Antibody Fv design against a Micromonosporaceae catechol 2,3-dioxygenase

The starting design is an antibody Fv modelled against catechol 2,3-dioxygenase from Micromonosporaceae. Its VH loops lie along a target helix, while its VL loops cover the end of that helix, the loop that follows and a neighboring helical patch.

Target sequence: MAVQLNHTIVHTRDKRRSAQFLVQLLGLAQPTEYGPFLVVHVANDVSLDFVDDPGTIQPQHYAFLVTEKEFDQIFERIKAQGLTYWADPFHRRPGRINTNDGGRGVYWADPDGHNLEIITRPYGG

Starting design: VH: EVQLVQSGPELKKPGASVKVSCKASGYDSTDRLFNWVRQAPGQGLEWMGWISAALDEQTYADDFKGRFVFSLDTSVSTAYLQISSLKAEDTAVYYCERKYDENNWGQGTLVTVSS VL: DIQVTQSPSSLSASVGDRVTITCITSTDTYNNINWYQQKPGKVPKLLISGANVLQPGVPSRFSGSGSGTDFTLTISSLQPEDVATYYCLQVYNFIRTFGQGTKVEIK

Computed backbone of the complex, before any changes:
Amino acid sequence: MAVQLNHTIVHTRDKRRSAQFLVQLLGLAQPTEYGPFLVVHVANDVSLDFVDDPGTIQPQHYAFLVTEKEFDQIFERIKAQGLTYWADPFHRRPGRINTNDGGRGVYWADPDGHNLEIITRPYGG
Amino acid sequence: EVQLVQSGPELKKPGASVKVSCKASGYDSTDRLFNWVRQAPGQGLEWMGWISAALDEQTYADDFKGRFVFSLDTSVSTAYLQISSLKAEDTAVYYCERKYDENNWGQGTLVTVSS
Amino acid sequence: DIQVTQSPSSLSASVGDRVTITCITSTDTYNNINWYQQKPGKVPKLLISGANVLQPGVPSRFSGSGSGTDFTLTISSLQPEDVATYYCLQVYNFIRTFGQGTKVEIK
Repeated sequence: MAVQLNHTIVHTRDKRRSAQFLVQLLGLAQPTEYGPFLVVHVANDVSLDFVDDPGTIQPQHYAFLVTEKEFDQIFERIKAQGLTYWADPFHRRPGRINTNDGGRGVYWADPDGHNLEIITRPYGG
Repeated sequence: EVQLVQSGPELKKPGASVKVSCKASGYDSTDRLFNWVRQAPGQGLEWMGWISAALDEQTYADDFKGRFVFSLDTSVSTAYLQISSLKAEDTAVYYCERKYDENNWGQGTLVTVSS
Repeated sequence: DIQVTQSPSSLSASVGDRVTITCITSTDTYNNINWYQQKPGKVPKLLISGANVLQPGVPSRFSGSGSGTDFTLTISSLQPEDVATYYCLQVYNFIRTFGQGTKVEIK
């Protein structure tokens, strides 16, 4: 495959808070500095580059494919943080996870309202 | 539906130990974290810490480091709180709690410490 | 070190009154504030999660609002069965901190 997603920018009101929020929940390495960005690496050579934005933050959706064991650990951290979580992307089913596509999936919000998701099987989730 | 059933009330003398159990019925493989909360008579709620099998971790609030020990037996879905060297100020209701719909709390276990 | 200040510590109101309880935190909570109701002799019950998400089975007269460090629980029309102590709970960095509670009574 010749074309690969390499990175995306995450706009935040506070990049340190938002990057730390993500790495703590997903169990990722601490962010690294690169110019105005705090860089969070995921496993497939992709990074999320967190930047401070004084303007209106438009909510985006970020989904992460994880193993079943990682799902258990991340979901326990979501619960340990006392976060509200939902089975669906429109936040209609609070306090539930889904089993769409034969795996598990769950949604929660980051500090800026971005819609975060973990899934154990790709598509639809 | 997951329900949390705690062991019965305990009357102890100062210096003794007590072990409170919290059994989760209706086991859910995605909900393996137990919080412990204390409420002294006439007082507010006080978070003591949590234990998680999935994370293989436990965390204690500062005031509960030392004499308070959490443990977990995943084979029977039961969390335990052990309090050693009991003091009169340990007299309280001890709750276990998991975040899961409206049945997140055990019924509480009254521990009374008096000479 | 998270501080959570709940006010008032107690209040007395008539049936039908609008009741507000405030919760102020020492740091931004990402709207990670829960509200609990504890009726006399009962276990606590979760009413509101994430500052404003009403839990299933909770009457619609309960609502939560606020952001940043300032949060409010509102009972739009107080009912006799709402006599209870109300607690806010802030969770940050896996640490939970309860407010001191607000006792609500009927005049």

Numbering is sequential along each chain. VH L33 and S52 hydrogen-bond to target E76, and VH L55 rests against target Q73, E76 and R77. VL N32, N93 and F94 gather around target Q81, VL S49 and G50 hydrogen-bond to target T84, and VL D28 and Y30 reach target R17.

All structures and effects on binding described here come from computation, not experiment. Each variant is built on and compared with the incumbent, the best design so far.

1. What happens when VH A53R in CDR-H2 is combined with VL G50T in CDR-L2? Result: Predicted binding is greatly reduced, and the starting design stays. VH A53 has no stable contact, whereas the backbone of VL G50 hydrogen-bonds to target T84. The variant cannot be placed reliably on the target. Threonine may crowd a close backbone approach, or arginine may fit poorly, but the two effects cannot be separated.

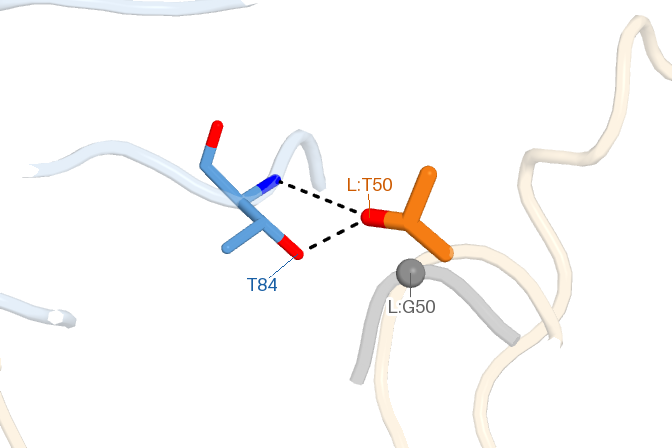
VL G50T beside target T84, with the old residue in gray, the new side chain in orange and the target in blue. Only one of the repeated predictions is pictured each time, with dashes for its possible hydrogen bonds; the text counts only contacts that most of the models share.

2. How do VL Y30E in CDR-L1 and VL F94Y in CDR-L3 fare together? Result: The pair is predicted to be harmful and is dropped. Glutamate forms a salt bridge with target R17 but gives up packing against target F21 and P111. The new tyrosine keeps target A80 and Q81 but loses Q24 and R77. VL D28 also loses its salt bridge to target R17, and VL N93 its hydrogen bonds, which may outweigh gains elsewhere.

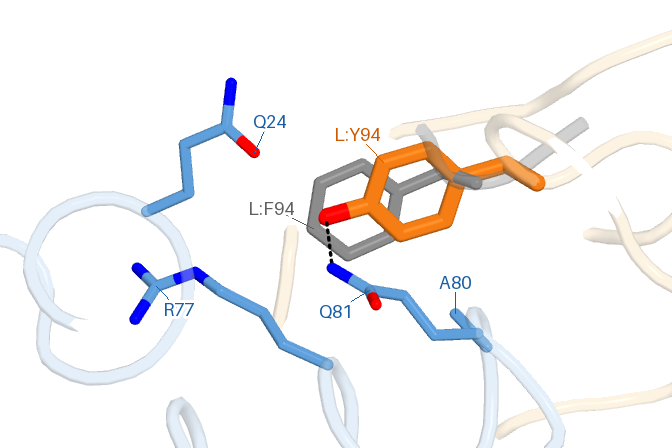
VL F94Y with target Q24, R77, A80 and Q81.

3. What does VL N31I do in CDR-L1? Result: It is predicted to impair binding severely and is not kept. The asparagine has no lasting contact with the target, yet the variant yields no reliable complex, so contacts do not explain the outcome. The asparagine might help shape its own loop.

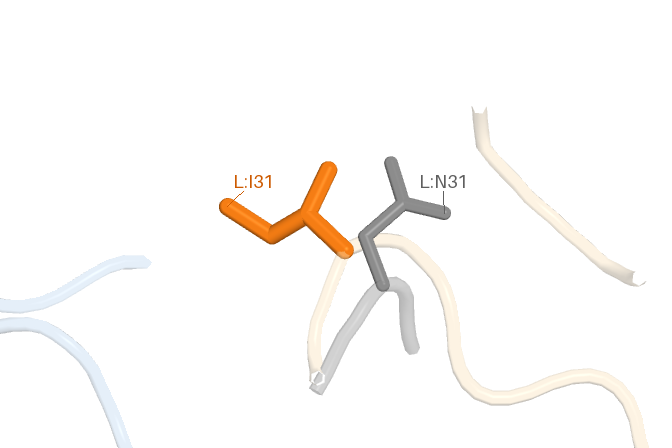
VL N31I, with no target residue near enough to be drawn.

4. What is the effect of VL N32S, also in CDR-L1? Result: Predicted binding is sharply reduced, and the incumbent stands. The asparagine hydrogen-bonds to the backbone of target Q81, and with serine the antibody's placement becomes uncertain. Serine is polar too, but probably too short to span the same gap.

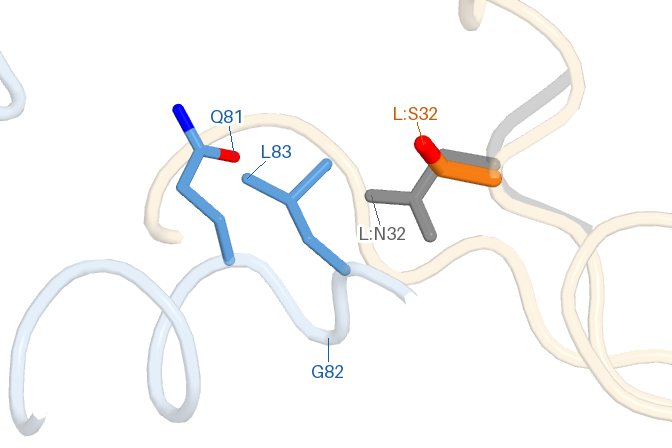
VL N32S, overlaid on the earlier design's pose, with target Q81, G82 and L83.

5. How does the design respond to VL's partner chain taking the replacement VH L55S in CDR-H2? Result: It is predicted to be very harmful and is discarded. Leucine lies across target Q73, E76 and R77, while the serine variant has no dependable binding arrangement. These polar target side chains have nonpolar stems, which a leucine can plausibly cover and a small hydroxyl side chain cannot.

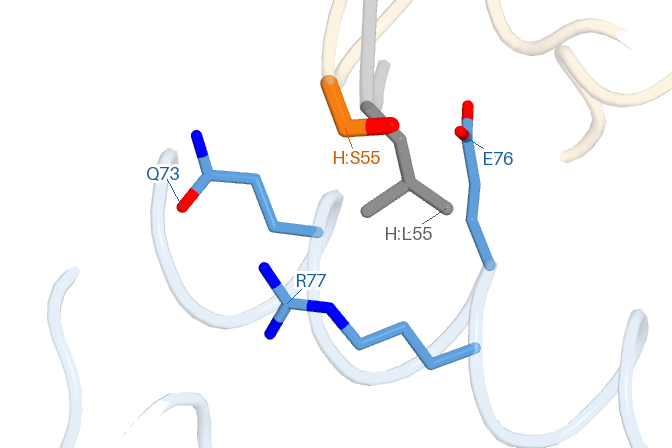
VH L55S with target Q73, E76 and R77.

6. What follows from pairing VH S52N with VH L55D in CDR-H2? Result: Predicted binding is greatly reduced, so neither is kept. The serine hydrogen-bonds to target E76 and the leucine packs beside it, but the variant's contacts cannot be assigned with confidence. Aspartate would remove nonpolar surface and bring a negative charge near target E76, though either replacement could be responsible.

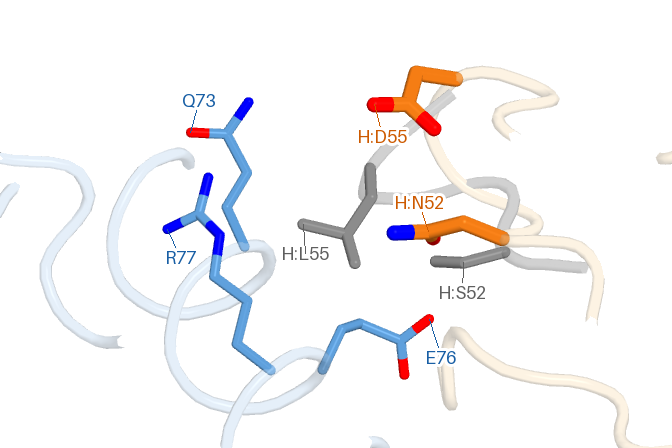
VH L55D and S52N, overlaid on the earlier design's pose, with target Q73, E76 and R77.

7. What comes of VH R32S in CDR-H1 together with VH D101E in CDR-H3? Result: Predicted binding is improved, and this variant becomes the incumbent. The arginine only grazes target E76 and K79, whereas serine hydrogen-bonds to E76 through both backbone and side chain. The aspartate hardly reaches target R96, whereas the longer glutamate forms a salt bridge with it and lies against it and target G95. Both replacements plausibly contribute, but neither is tested alone.

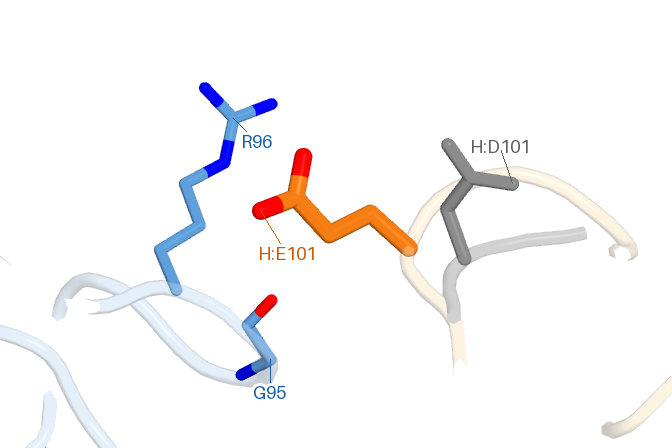
VH D101E with target G95 and R96.

8. How does VH S52N fare by itself? Result: It is predicted to be highly harmful, and serine stays. The serine hydrogen-bonds to target E76, and the variant gives no trustworthy complex. Asparagine can also donate hydrogen bonds, so the likely problem is size or geometry. This replacement alone could account for the outcome of variant 6.

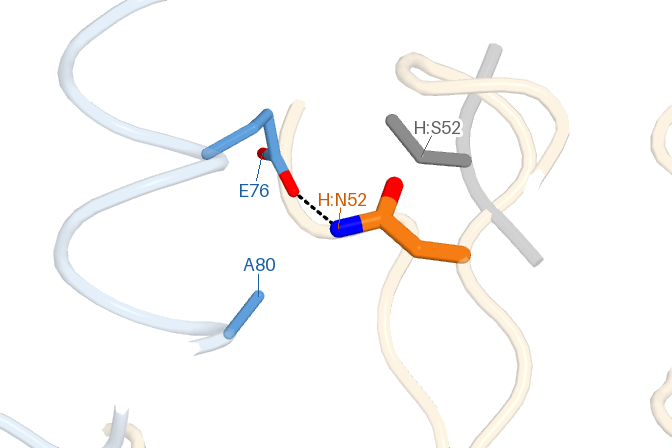
VH S52N with target E76 and A80.

9. What does VH L33Y do in CDR-H1? Result: It is predicted to impair binding and is set aside. The backbone hydrogen bond to target E76 survives, but packing shifts from target K79 and A80 to E76 and K79. Despite some new packing elsewhere, the salt bridges from VH D31 to target K79 and from VH E101 to target R96 disappear. The larger ring may shift how VH sits on the helix.

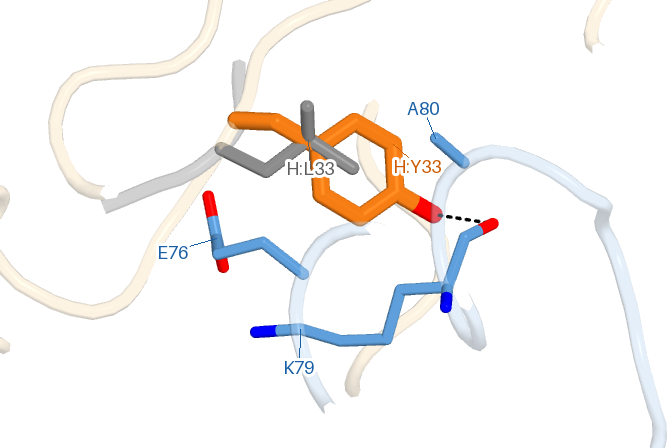
VH L33Y with target E76, K79 and A80.

10. What happens with VH E102L in CDR-H3 plus VL S49G in the framework? Result: Predicted binding is much reduced, and the incumbent remains. The glutamate has no consistent contact, and leucine merely brushes target G95. Glycine removes the serine's hydrogen bond to target T84, and VL F94 loses its backbone bond to target Q81. The missing hydroxyl is a plausible cause, although the pairing leaves this open.

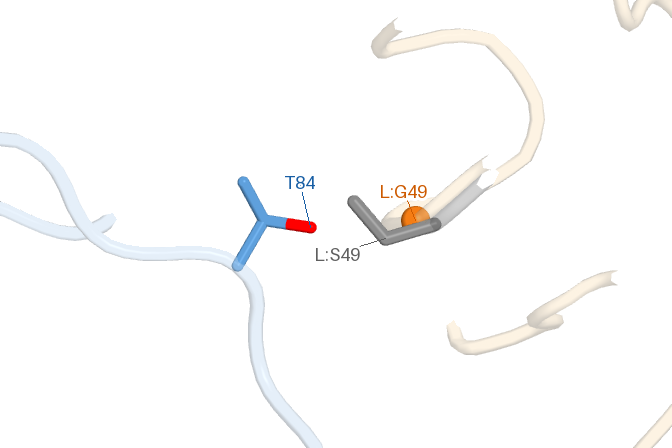
VL S49G with target T84.

11. What is the effect of VL Q55M in CDR-L2? Result: It is predicted to be helpful and is carried into a new incumbent. Glutamine makes no persistent contact, while methionine settles against target P94, and VL S49 adds packing against target T84. A flexible nonpolar side chain probably suits the proline ring better than an amide does.

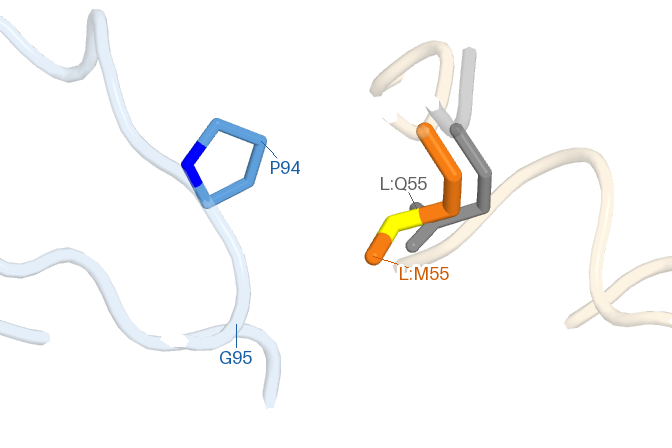
VL Q55M with target P94 and G95.

12. How does VL Y30Q in CDR-L1 compare with the incumbent? Result: Predicted binding is essentially unchanged, so tyrosine is retained. In this incumbent the tyrosine leans on target R17, and glutamine does the same while also touching target P111. An aromatic ring appears unnecessary here.

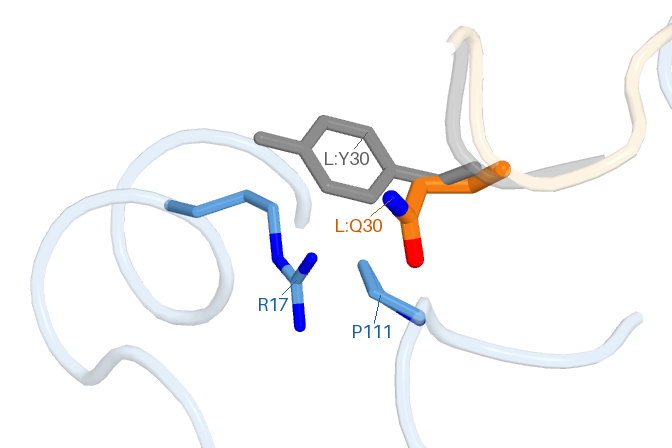
VL Y30Q with target R17 and P111.

13. What about VL Y30L in CDR-L1 with VL P56K in CDR-L2? Result: The combination is predicted to impair binding and is not adopted. Leucine keeps the contact with target R17 and adds target F21 and P111. Lysine, however, gives up the proline's packing against target P94 and puts a positive charge near target R96. The contacts point to lysine as the likelier cause, without isolating it.

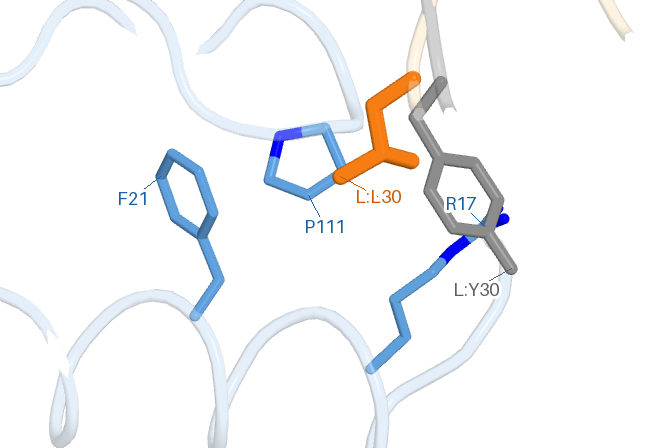
VL Y30L with target R17, F21 and P111.

14. What does VL F94T do in CDR-L3? Result: It is predicted to be harmless, but offers no clear gain, so phenylalanine stays. Threonine still meets target A80 and Q81, while losing target Q24 and R77 and the backbone bond to Q81. A new bond between the backbones of VH E101 and target G95 may compensate, or the ring's extra contacts may be worth little.

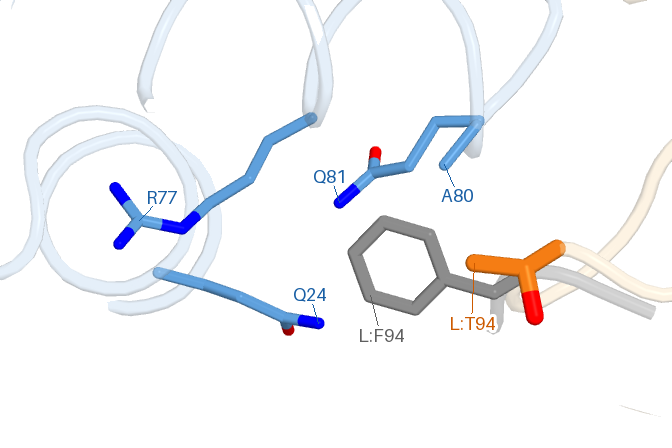
VL F94T with target Q24, R77, A80 and Q81.

15. How do VH L33P in CDR-H1 and VL Y30N in CDR-L1 fare together? Result: Predicted binding is strongly reduced, and both are dropped. Proline touches target E76 and A80 but loses the backbone hydrogen bond to E76, while the asparagine trades target R17 for P111. Proline has no backbone NH to donate and restricts loop shape, making it the main suspect, though the asparagine may contribute.

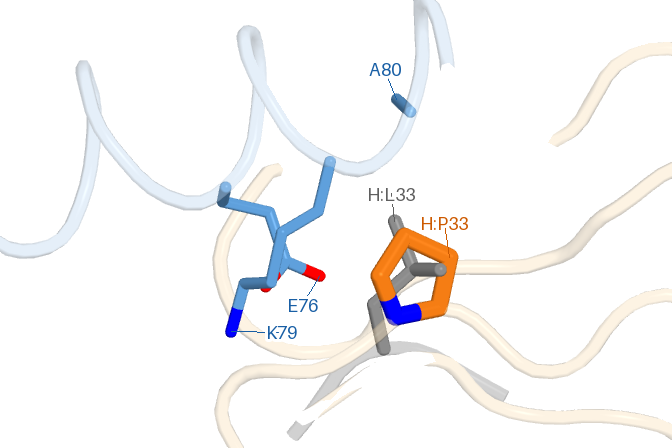
VH L33P with target E76, K79 and A80.

16. What follows from VH F34V in CDR-H1 with VH A54N in CDR-H2? Result: The pair is predicted to improve binding and gives the new incumbent. Neither residue at VH 34 has a stable target contact, and asparagine lies against target D72 and E76 just as alanine does. The gains appear elsewhere: VH L33 and K99 pack against target K79, and VH E101 adds a backbone hydrogen bond to target R96. The loops may have settled differently, but neither replacement can be credited alone.

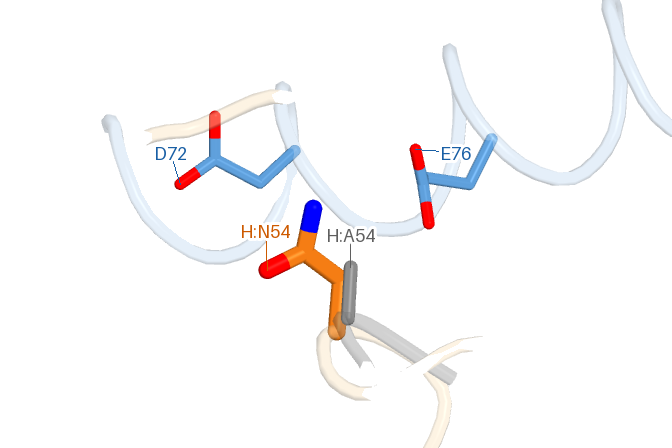
VH A54N with target D72 and E76.

17. What comes of VL N32G in CDR-L1 with VL N52S in CDR-L2? Result: Together they are predicted to be harmful, and the incumbent holds. Glycine loses the hydrogen bond to the backbone of target Q81, and bonds from VL N34 to target G82 and from VL N93 to target Q24 also go. VL 52 has no regular contact before or after. Taken with variant 4, this suggests that losing VL N32 is the main cost.

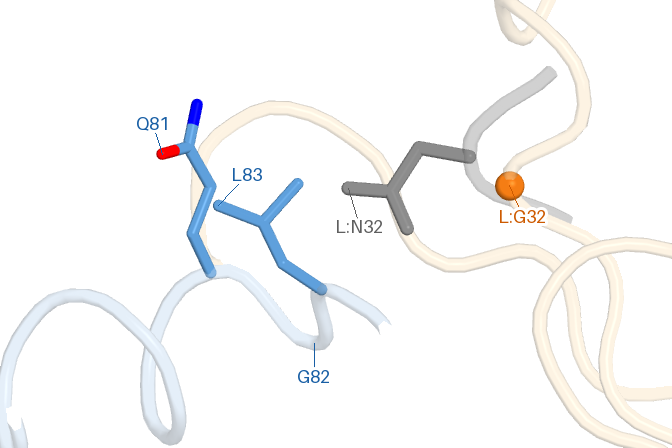
VL N32G with target Q81, G82 and L83.

The best design overall is variant 16, which carries VH R32S, F34V, A54N and D101E along with VL Q55M. Its predicted binding is greatly improved over the start, and its interface is modelled with confidence.

Final design: VH: EVQLVQSGPELKKPGASVKVSCKASGYDSTDSLVNWVRQAPGQGLEWMGWISANLDEQTYADDFKGRFVFSLDTSVSTAYLQISSLKAEDTAVYYCERKYEENNWGQGTLVTVSS VL: DIQVTQSPSSLSASVGDRVTITCITSTDTYNNINWYQQKPGKVPKLLISGANVLMPGVPSRFSGSGSGTDFTLTISSLQPEDVATYYCLQVYNFIRTFGQGTKVEIK

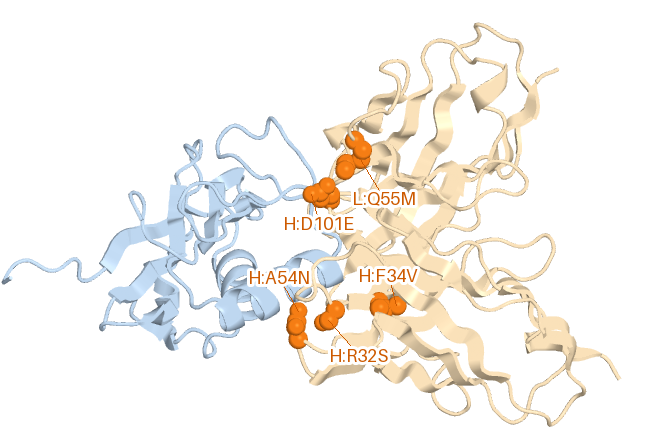
The whole final complex, with the target in pale blue, the binder in pale orange and side chains that differ from the start as orange spheres.

Along the target helix, the predictions favor small hydrogen-bonding groups around target E76, supplied by serines at VH 32 and 52 and by the backbone of VH 33. Leucines at VH 33 and 55 cover the nearby surface from target Q73 to A80. Where the helix gives way to a loop, the favored arrangement has asparagine at VL 32 reaching the backbone of target Q81, and compact VL S49 and G50 against target T84.

Around target P94 and R96, the predictions favor nonpolar residues near the proline and acidic ones near the arginine. In the final model VL P56 rests on target P94, while VH E101 packs against target R96 and VH E102 supplies the salt bridge. Methionine at VL 55 is predicted to help, although its contact with target P94 is not steady in the final model. VL 30 and 94 allow some latitude, accepting glutamine and threonine respectively.

The predictions argue most directly against asparagine at VH 52, serine at VH 55 or VL 32, tyrosine at VH 33, and isoleucine at VL 31, even though that last position has no stable target contact. On the less certain evidence of paired replacements, they also disfavor proline at VH 33, a positive charge near target R96, and disturbing the small residues that meet target T84.